# Side-chain replacements in a nanobody against a Moorena IraD/Gp25-like domain-containing protein

Target sequence: MQLVFSPNSEELSTAVQFLVQGSLQQWLGELIQVERVEVKSEDTKLRVTVQYVIRRNQQRQVTEFERGL

Starting nanobody (VHH): EVQLVESGGGLVQPGGSLRLSCAASGVNISSQPLGWFRQAPGKGREFVATHMLVKDKARTNYADSVKGRFTISRDNAGNSVYLQMNSLRAEDTAVYYCLFVYFDKSTMLELDLYWGQGTQVTVSS

Co-folded model of the target and the binder:
């Protein structure tokens, strides 16, 4: 029927999610508590959303990044 | 400047083996999460393997299509990651990329994804 690149996008997104979460914990884990990382693959780009709590003041933040493949 | 350089690709017969390397410069990637991805002609980039340390223990993950055939590992010196590919099949033909995710601790607002230029693996009789 239709051939699109979507069959592998869930595995890609999940793998990048694990890498981002792991990197955040290693680089910033003493400063923040990561609550959720969401990755969406869109054409030639990845959209990364990170929800975290700043440990010092307990404020919750949501930050979004967009990066190329 | 941070750079990732993949190498070790080439032409190999089905059933053969290759070892890919991802060498980093400009940053110490020891203990940092790293992954291998691949892209076949006309297809999207897909996950192959990841390696990270959790509480000093290696945690690896593999795509179902490569489990049991591919092994990700790290250099003892800590600045290179390898992908050992055994029992290669025609469907493994692709450009292989490594990915490093970096956060600038000083800003906490800058996430960098470093992809290498890729190394071609061709499995053909």
């Amino acid at each position: 029927m239709q051939l699109v690149f979507s069959p592998n996008s869930e595995e890609l997104s999940t793998a990048v999610q694990f890498l981002v979460q792991g990197s955040l914990q290693q680089w910033l884990g003493e400063l923040i508590q990561v609550e959720r990382v969401e990755v969406k693959s869109e054409d030639t780009k990845l959209r990364v959303t990170v929800q975290y709590v700043i440990r010092r003041n307990q404020q919750r933040q949501v930050t979004e990044f967009e990066r190329g493949l | 400047e941070v750079q990732l350089v993949e190498s070790g690709g080439g032409l190999v017969q089905p059933g053969g083996s290759l070892r890919l390397s991802c060498a980093a410069s400009g940053v110490n990637i020891s203990s940092q999460p790293l992954g291998w991805f691949r892209q076949a002609p006309g297809k999207g980039r897909e996950f192959v393997a990841t390696h990270m340390l959790v509480k000093d223990k290696a945690r690896t993950n593999y795509a179902d299509s490569v489990k049991g055939r591919f092994t990700i590992s790290r250099d003892n010196a800590g600045n290179s990651v390898y992908l050992q590919m055994n029992s290669l099949r025609a469907e493994d033909t692709a450009v292989y990329y490594c990915l490093f995710v970096y956060f600038d601790k000083s800003t906490m607002l800058e996430l960098d994804l470093y992809w290498g230029q890729g190394t071609q693996v061709t499995v053909s009789s």

The site was a largely hydrophobic surface formed by helical target residues, including Leu19, Val20, Leu24, Trp27 and Leu28, and strand residues Phe65 and Arg67. The binder covered it with its three CDR loops and part of its framework. All structures and outcomes were computed predictions, and none was checked by experiment.

Numbering ran sequentially along each chain, not by an antibody scheme. Each design was made from and compared with the parent, the best design up to that point. Residues below belong to the binder unless identified as the target's.

1. F103V replaced a CDR3 phenylalanine that lay against target Val20, Ser23, Leu24 and Leu28. Predicted binding was essentially unchanged, and the parent was retained. Val103 kept all these partners except Val20, suggesting that a smaller hydrophobic side chain sufficed.

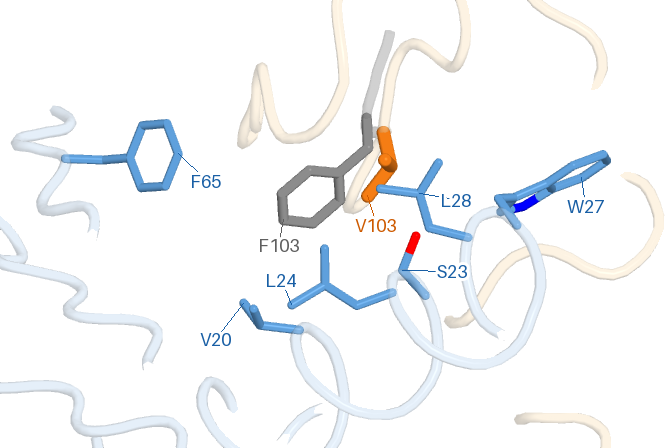
F103V near target Val20, Ser23, Leu24 and Leu28, with the old side chain gray, the new one orange and target residues blue. These views use one predicted model apiece and draw its polar contacts as dashes; the text counts only contacts that most of the models share.

2. L113W changed a CDR3 leucine resting on target Arg67. The design was predicted to bind worse. Trp113 also reached target Leu46 and Val48, but Ser31 and Phe103 lost contacts with the target helix, so accommodating the ring may have disturbed the fit elsewhere.

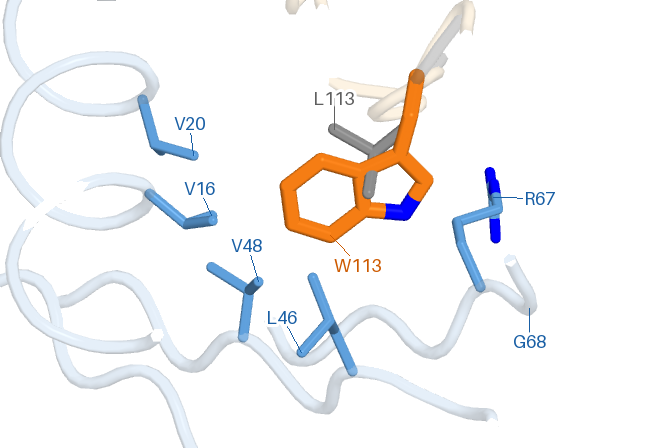
L113W beside target Leu46, Val48 and Arg67.

3. S31N, M52W and L111Y altered all three CDRs. Ser31 had a backbone hydrogen bond with target Gln26, Met52 touched target Phe18, and Leu111 met target Val20, Phe65 and Arg67. Predicted binding was greatly reduced. No reliable pose emerged; the larger aromatics may have crowded the interface, but their effects were not isolated.

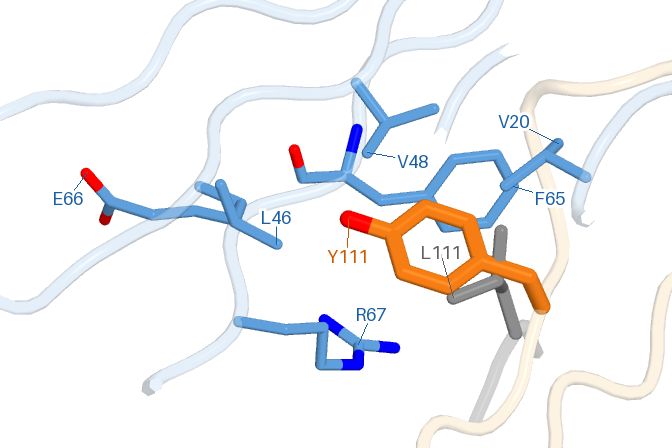
L111Y laid onto the parent's pose, near target Val20, Phe65 and Arg67.

4. L34P replaced a CDR1 leucine that only grazed target Leu19. By the model, this design was less likely to bind. Its placement was uncertain, possibly because proline, which restricts the backbone and lacks an amide hydrogen, distorted the base of the loop.

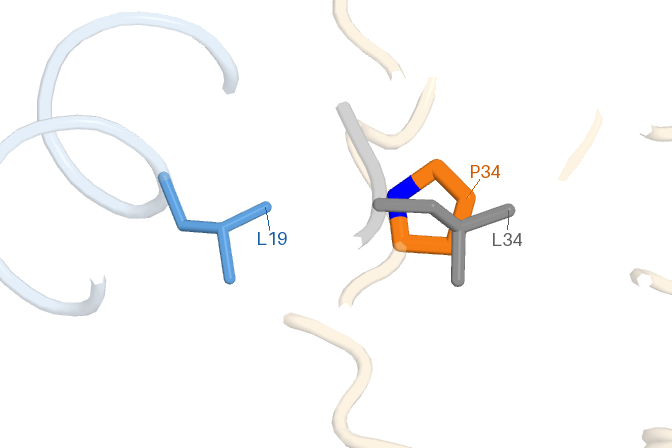
L34P beside target Leu19.

5. L113Y exchanged the leucine lying against target Arg67. Predicted binding fell sharply, and no dependable complex was obtained. Together with design 2, this suggested that large aromatics suited position 113 poorly.

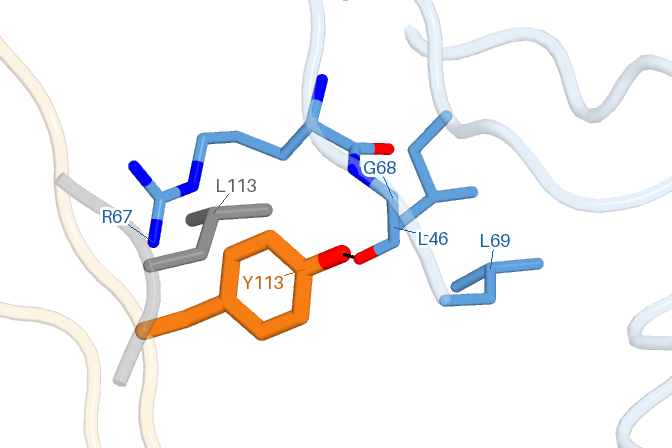
L113Y with target Leu46, Arg67, Gly68 and Leu69.

6. Q32F, E110I and L111D were combined. Gln32 in CDR1 had hydrogen-bonded to target Trp27; in CDR3, Glu110 skimmed target Phe65, while Leu111 covered it and target Val20. Predicted binding was reduced, with no reliable pose. Placing a charged aspartate on a nonpolar patch was one plausible cause.

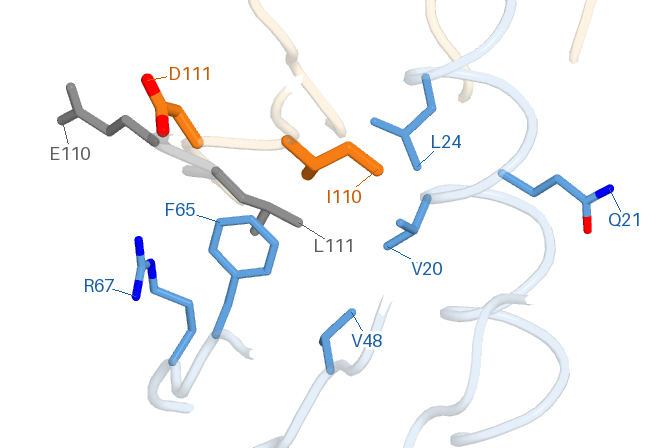
E110I and L111D laid onto the parent's pose, near target Val20, Phe65 and Arg67.

7. S31N, F103V and K105Y changed the serine bonded to target Gln26, the phenylalanine on the target helix and a CDR3 lysine touching target Leu28. The design was predicted to bind far better and became the parent. Tyr105 contacted target Leu28, Ile32 and Tyr52, Val103 reached target Trp27, and Asn31 only brushed target Gln26. Elsewhere, Leu109 met target Val50 and Asp112 formed a salt bridge with target Arg67. Since F103V alone had been neutral, an aromatic ring on the hydrophobic patch at 105 was a likely contributor, though not an isolated one.

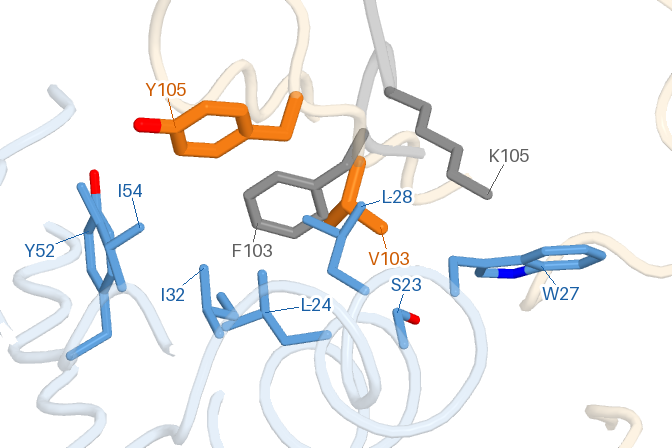
F103V and K105Y among target Leu24, Trp27, Leu28, Ile32 and Tyr52.

8. L34I, V54L and D112G replaced the leucine near target Leu19, a CDR2 valine without a steady partner and the CDR3 aspartate paired with target Arg67. Predicted binding dropped steeply. Leu54 reached target Gln26, but the salt bridge disappeared and Leu109 left target Leu24 and Val50. Glycine may have loosened CDR3, although the other replacements could have contributed.

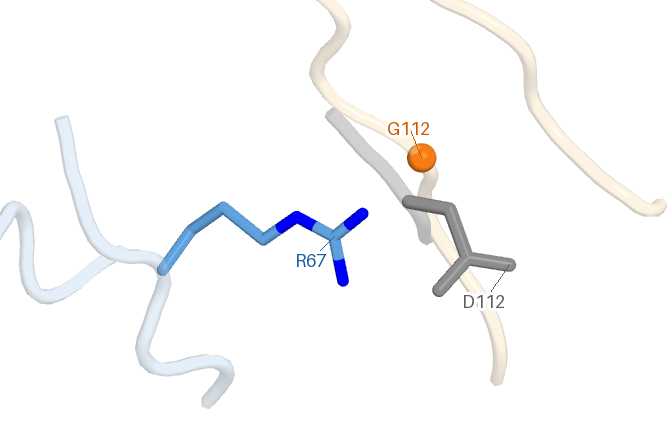
D112G beside target Arg67.

9. P33A replaced a CDR1 proline that sat against target Leu19 and Ser23. Predicted binding improved, making this design the parent. Ala33 kept only the Leu19 contact, but Leu53 gained target Gln26 and Trp27, and Lys55 formed a backbone hydrogen bond with that glutamine. Removing the ring apparently let CDR2 settle against the helix.

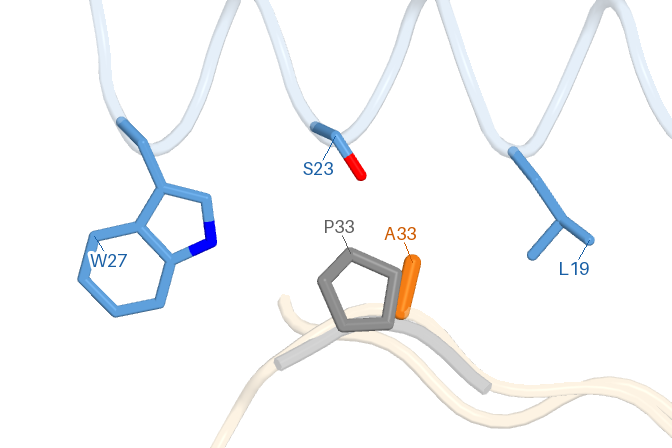
P33A with target Leu19, Ser23 and Trp27.

10. Y105N exchanged the tyrosine contacting target Leu28, Ile32 and Tyr52. The model rated binding less likely. Asn105 touched only target Leu28 and Leu31, and Leu109 lost target Leu24 and Val50. The small polar amide probably could neither span the patch nor support the neighboring packing.

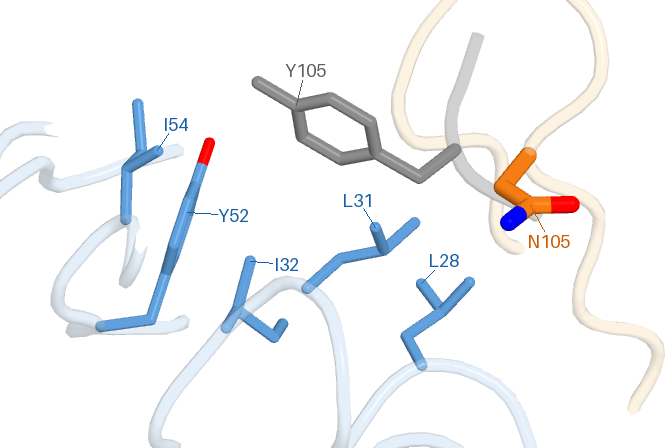
Y105N near target Leu28, Leu31, Ile32 and Tyr52.

11. L34F, L99W and L113W replaced three leucines. Leu34 had lightly touched target Leu19, Leu99 in CDR3 had grazed target Val16 and Leu19, and Leu113 had rested on target Arg67. The design was predicted to bind far worse. Both tryptophans gained contacts, but the pose shifted and framework Phe37 lost target Val16 and Leu19. The added bulk seemed to displace existing packing.

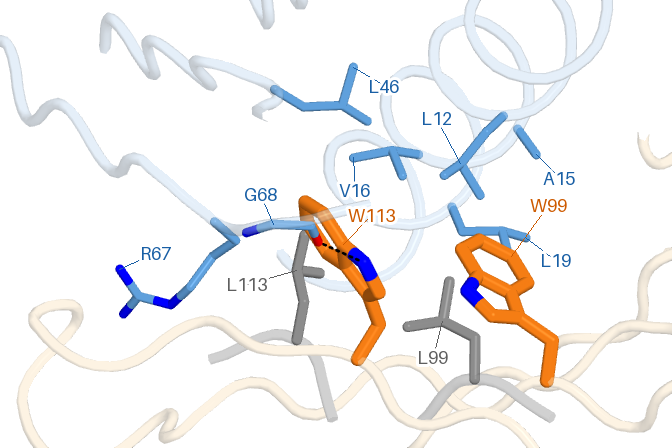
L113W and L99W near target Leu12, Val16, Leu19, Leu46 and Arg67.

12. M52K changed the CDR2 methionine lying over target Leu19 and Gly22. A large reduction in predicted binding followed, and the binder could not be placed confidently. Lysine resembles methionine in length, so its charge was the likely mismatch with this nonpolar surface.

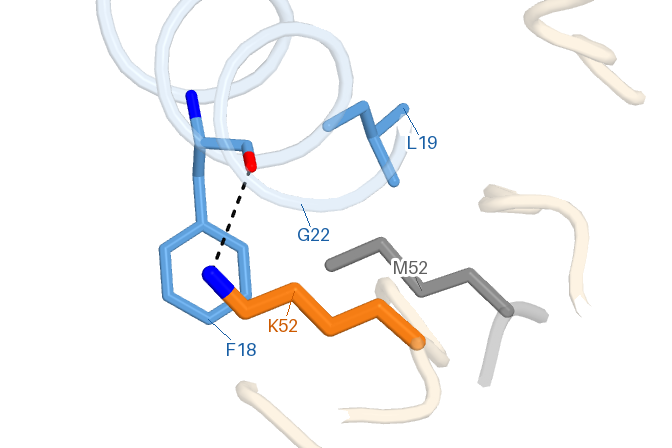
M52K with target Phe18, Leu19 and Gly22.

13. L109I altered a CDR3 leucine nestled among target Leu24, Val50, Tyr52 and Phe65. Predicted binding stayed about level, and the parent was kept. Ile109 held those partners, adding target Ile32 and a backbone hydrogen bond with target Tyr52, which Tyr105 no longer touched. The gains and the loss may have offset each other.

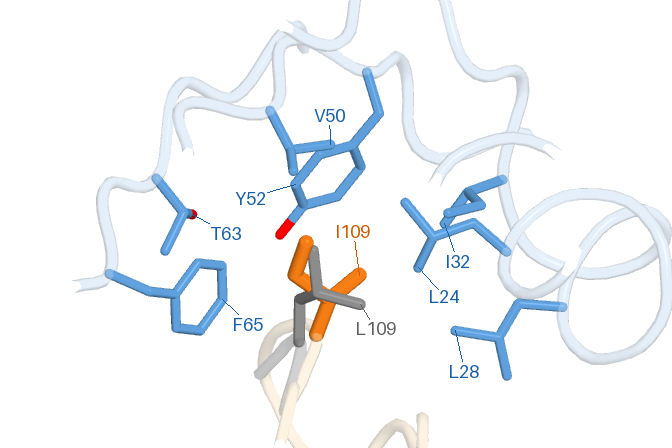
L109I among target Leu24, Ile32, Val50, Tyr52 and Phe65.

14. M52N, D56G and L109A replaced the methionine on target Leu19 and Gly22, a CDR2 aspartate hydrogen-bonded to target Gln26 and the leucine between target Leu24 and Phe65. Binding was much less likely by the model, which gave no trustworthy pose. Each replacement shortened or removed an interacting side chain, so any could have been responsible.

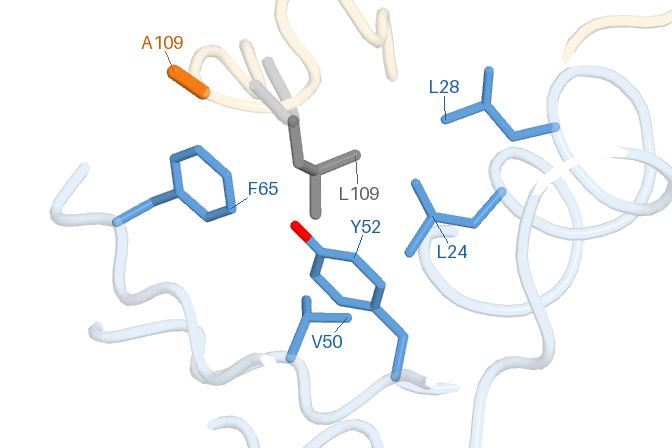
L109A near target Leu24, Val50, Tyr52 and Phe65.

15. V54T, V101A and L109R came together. Val54 had brushed target Gln26, Val101 in CDR3 had contacted target Leu19 and Val20, and Leu109 had occupied its hydrophobic pocket. Predicted binding was strongly reduced, and the pose was unresolved. Arginine's charge in that pocket was a plausible cause, as was lost packing at 101.

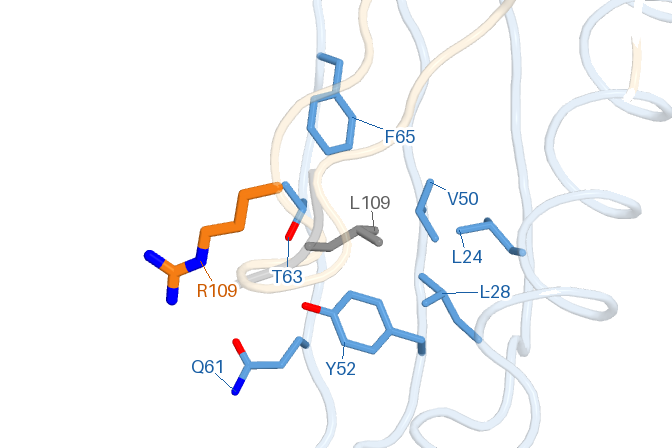
L109R laid onto the parent's pose, near target Leu24, Val50, Tyr52 and Phe65.

16. Q32R, Y105R and L109E changed a glutamine skimming target Trp27 and the two CDR3 residues flanking target Tyr52. The design was predicted to bind much worse. Both arginines lay against target Trp27, Arg105 having abandoned the tyrosine's patch, and Glu109 only grazed target Phe65. Met108 took over target Leu24 and Val50, consistent with this surface preferring nonpolar partners.

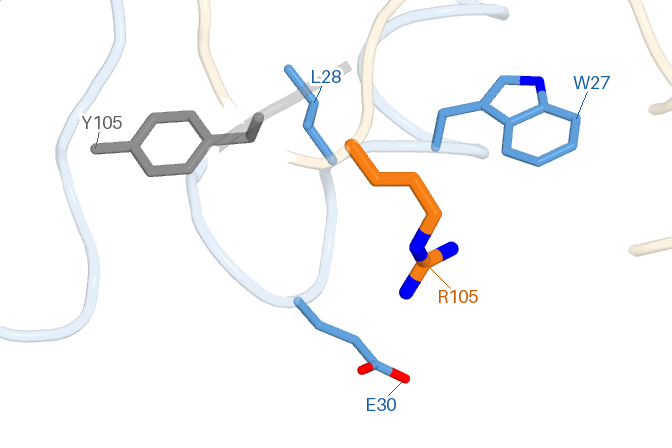
Y105R near target Trp27, Leu28 and Glu30, with the parent laid onto the new pose.

17. D104R, Y105F and D112Y all lay in CDR3. Asp104 had scarcely touched target Leu28, Tyr105 had covered target Leu28, Ile32 and Tyr52, and Asp112 had paired with target Arg67. Predicted binding was improved, and this design became the parent. Phe105 added target Leu31 and Ile54, while Arg104 stayed peripheral and Tyr112 had no lasting contact. The more hydrophobic ring at 105 may have helped, though it was not tested alone; the salt bridge was dispensable in this combination.

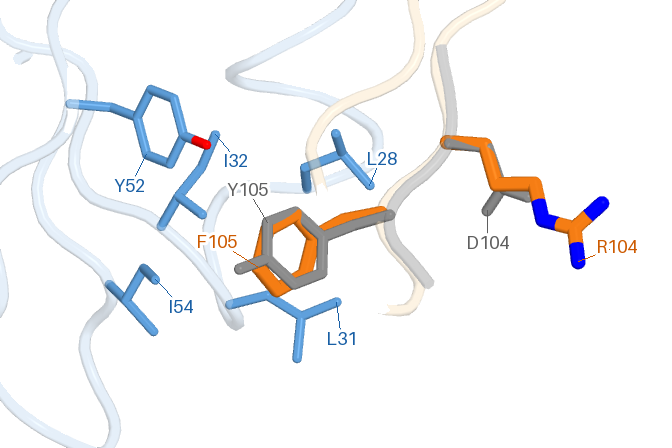
Y105F and D104R near target Leu28, Leu31, Ile32, Tyr52 and Ile54.

18. T50V, D56R and L113V replaced a CDR2 threonine on target Leu19, the aspartate bonded to target Gln26 and the leucine on target Arg67. Predicted binding declined. Val50 added target Phe18 and Val113 kept its partner, but Arg56 lost the hydrogen bonds and framework Arg45 left target Leu12. These losses may have outweighed the gain, with no single replacement clearly responsible.

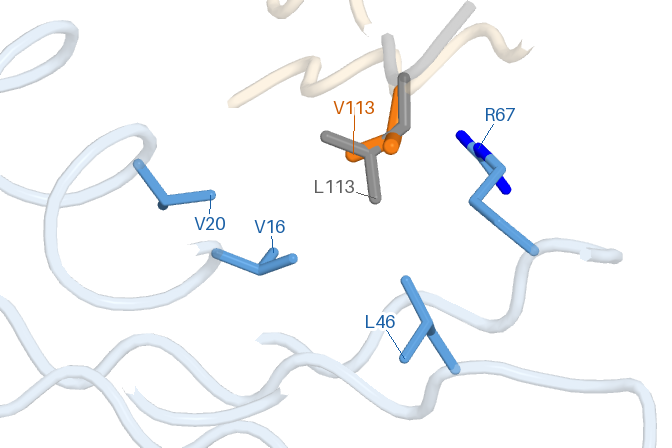
L113V with target Val16, Val20, Leu46 and Arg67.

Design 17 was the best overall, with a confidently modelled interface and far better predicted binding than the starting nanobody. Relative to that start, it carried S31N, P33A, F103V, D104R, K105F and D112Y.

Final sequence: EVQLVESGGGLVQPGGSLRLSCAASGVNISNQALGWFRQAPGKGREFVATHMLVKDKARTNYADSVKGRFTISRDNAGNSVYLQMNSLRAEDTAVYYCLFVYVRFSTMLELYLYWGQGTQVTVSS

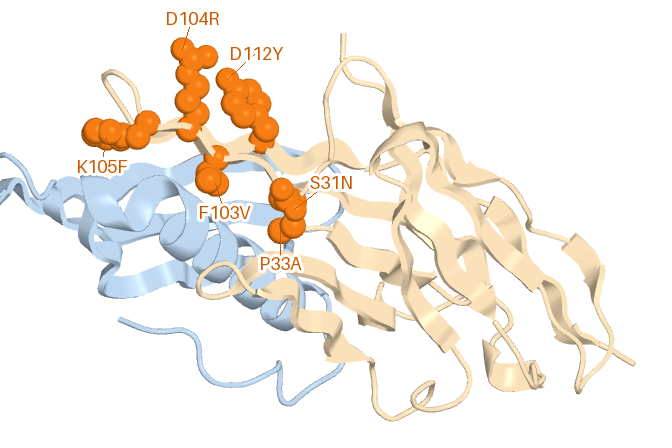
The final complex, with the target pale blue, the binder pale orange and side chains differing from the start as orange spheres.

The predictions favored a hydrophobic CDR3 spanning the target's helix and strands. This meant an aromatic ring at 105, leucine or isoleucine at 109, and aliphatic residues at 101, 111 and 113, with valine sufficient at 103. They also favored a small alanine at 33, nonpolar Met52 over target Leu19 and Gly22, and Asp56 hydrogen-bonding to target Gln26. Framework Phe37, Arg45, Phe47 and Trp115 carried much of the remaining interface but were never varied.

Single replacements argued against large aromatics at 113, proline at 34, lysine at 52 and a small polar residue at 105. Combined replacements suggested, less firmly, avoiding charge at 105, 109 and 111 and glycine at 112. Extra contacts from bulky side chains did not improve predicted binding when they came at the expense of established packing on the target helix.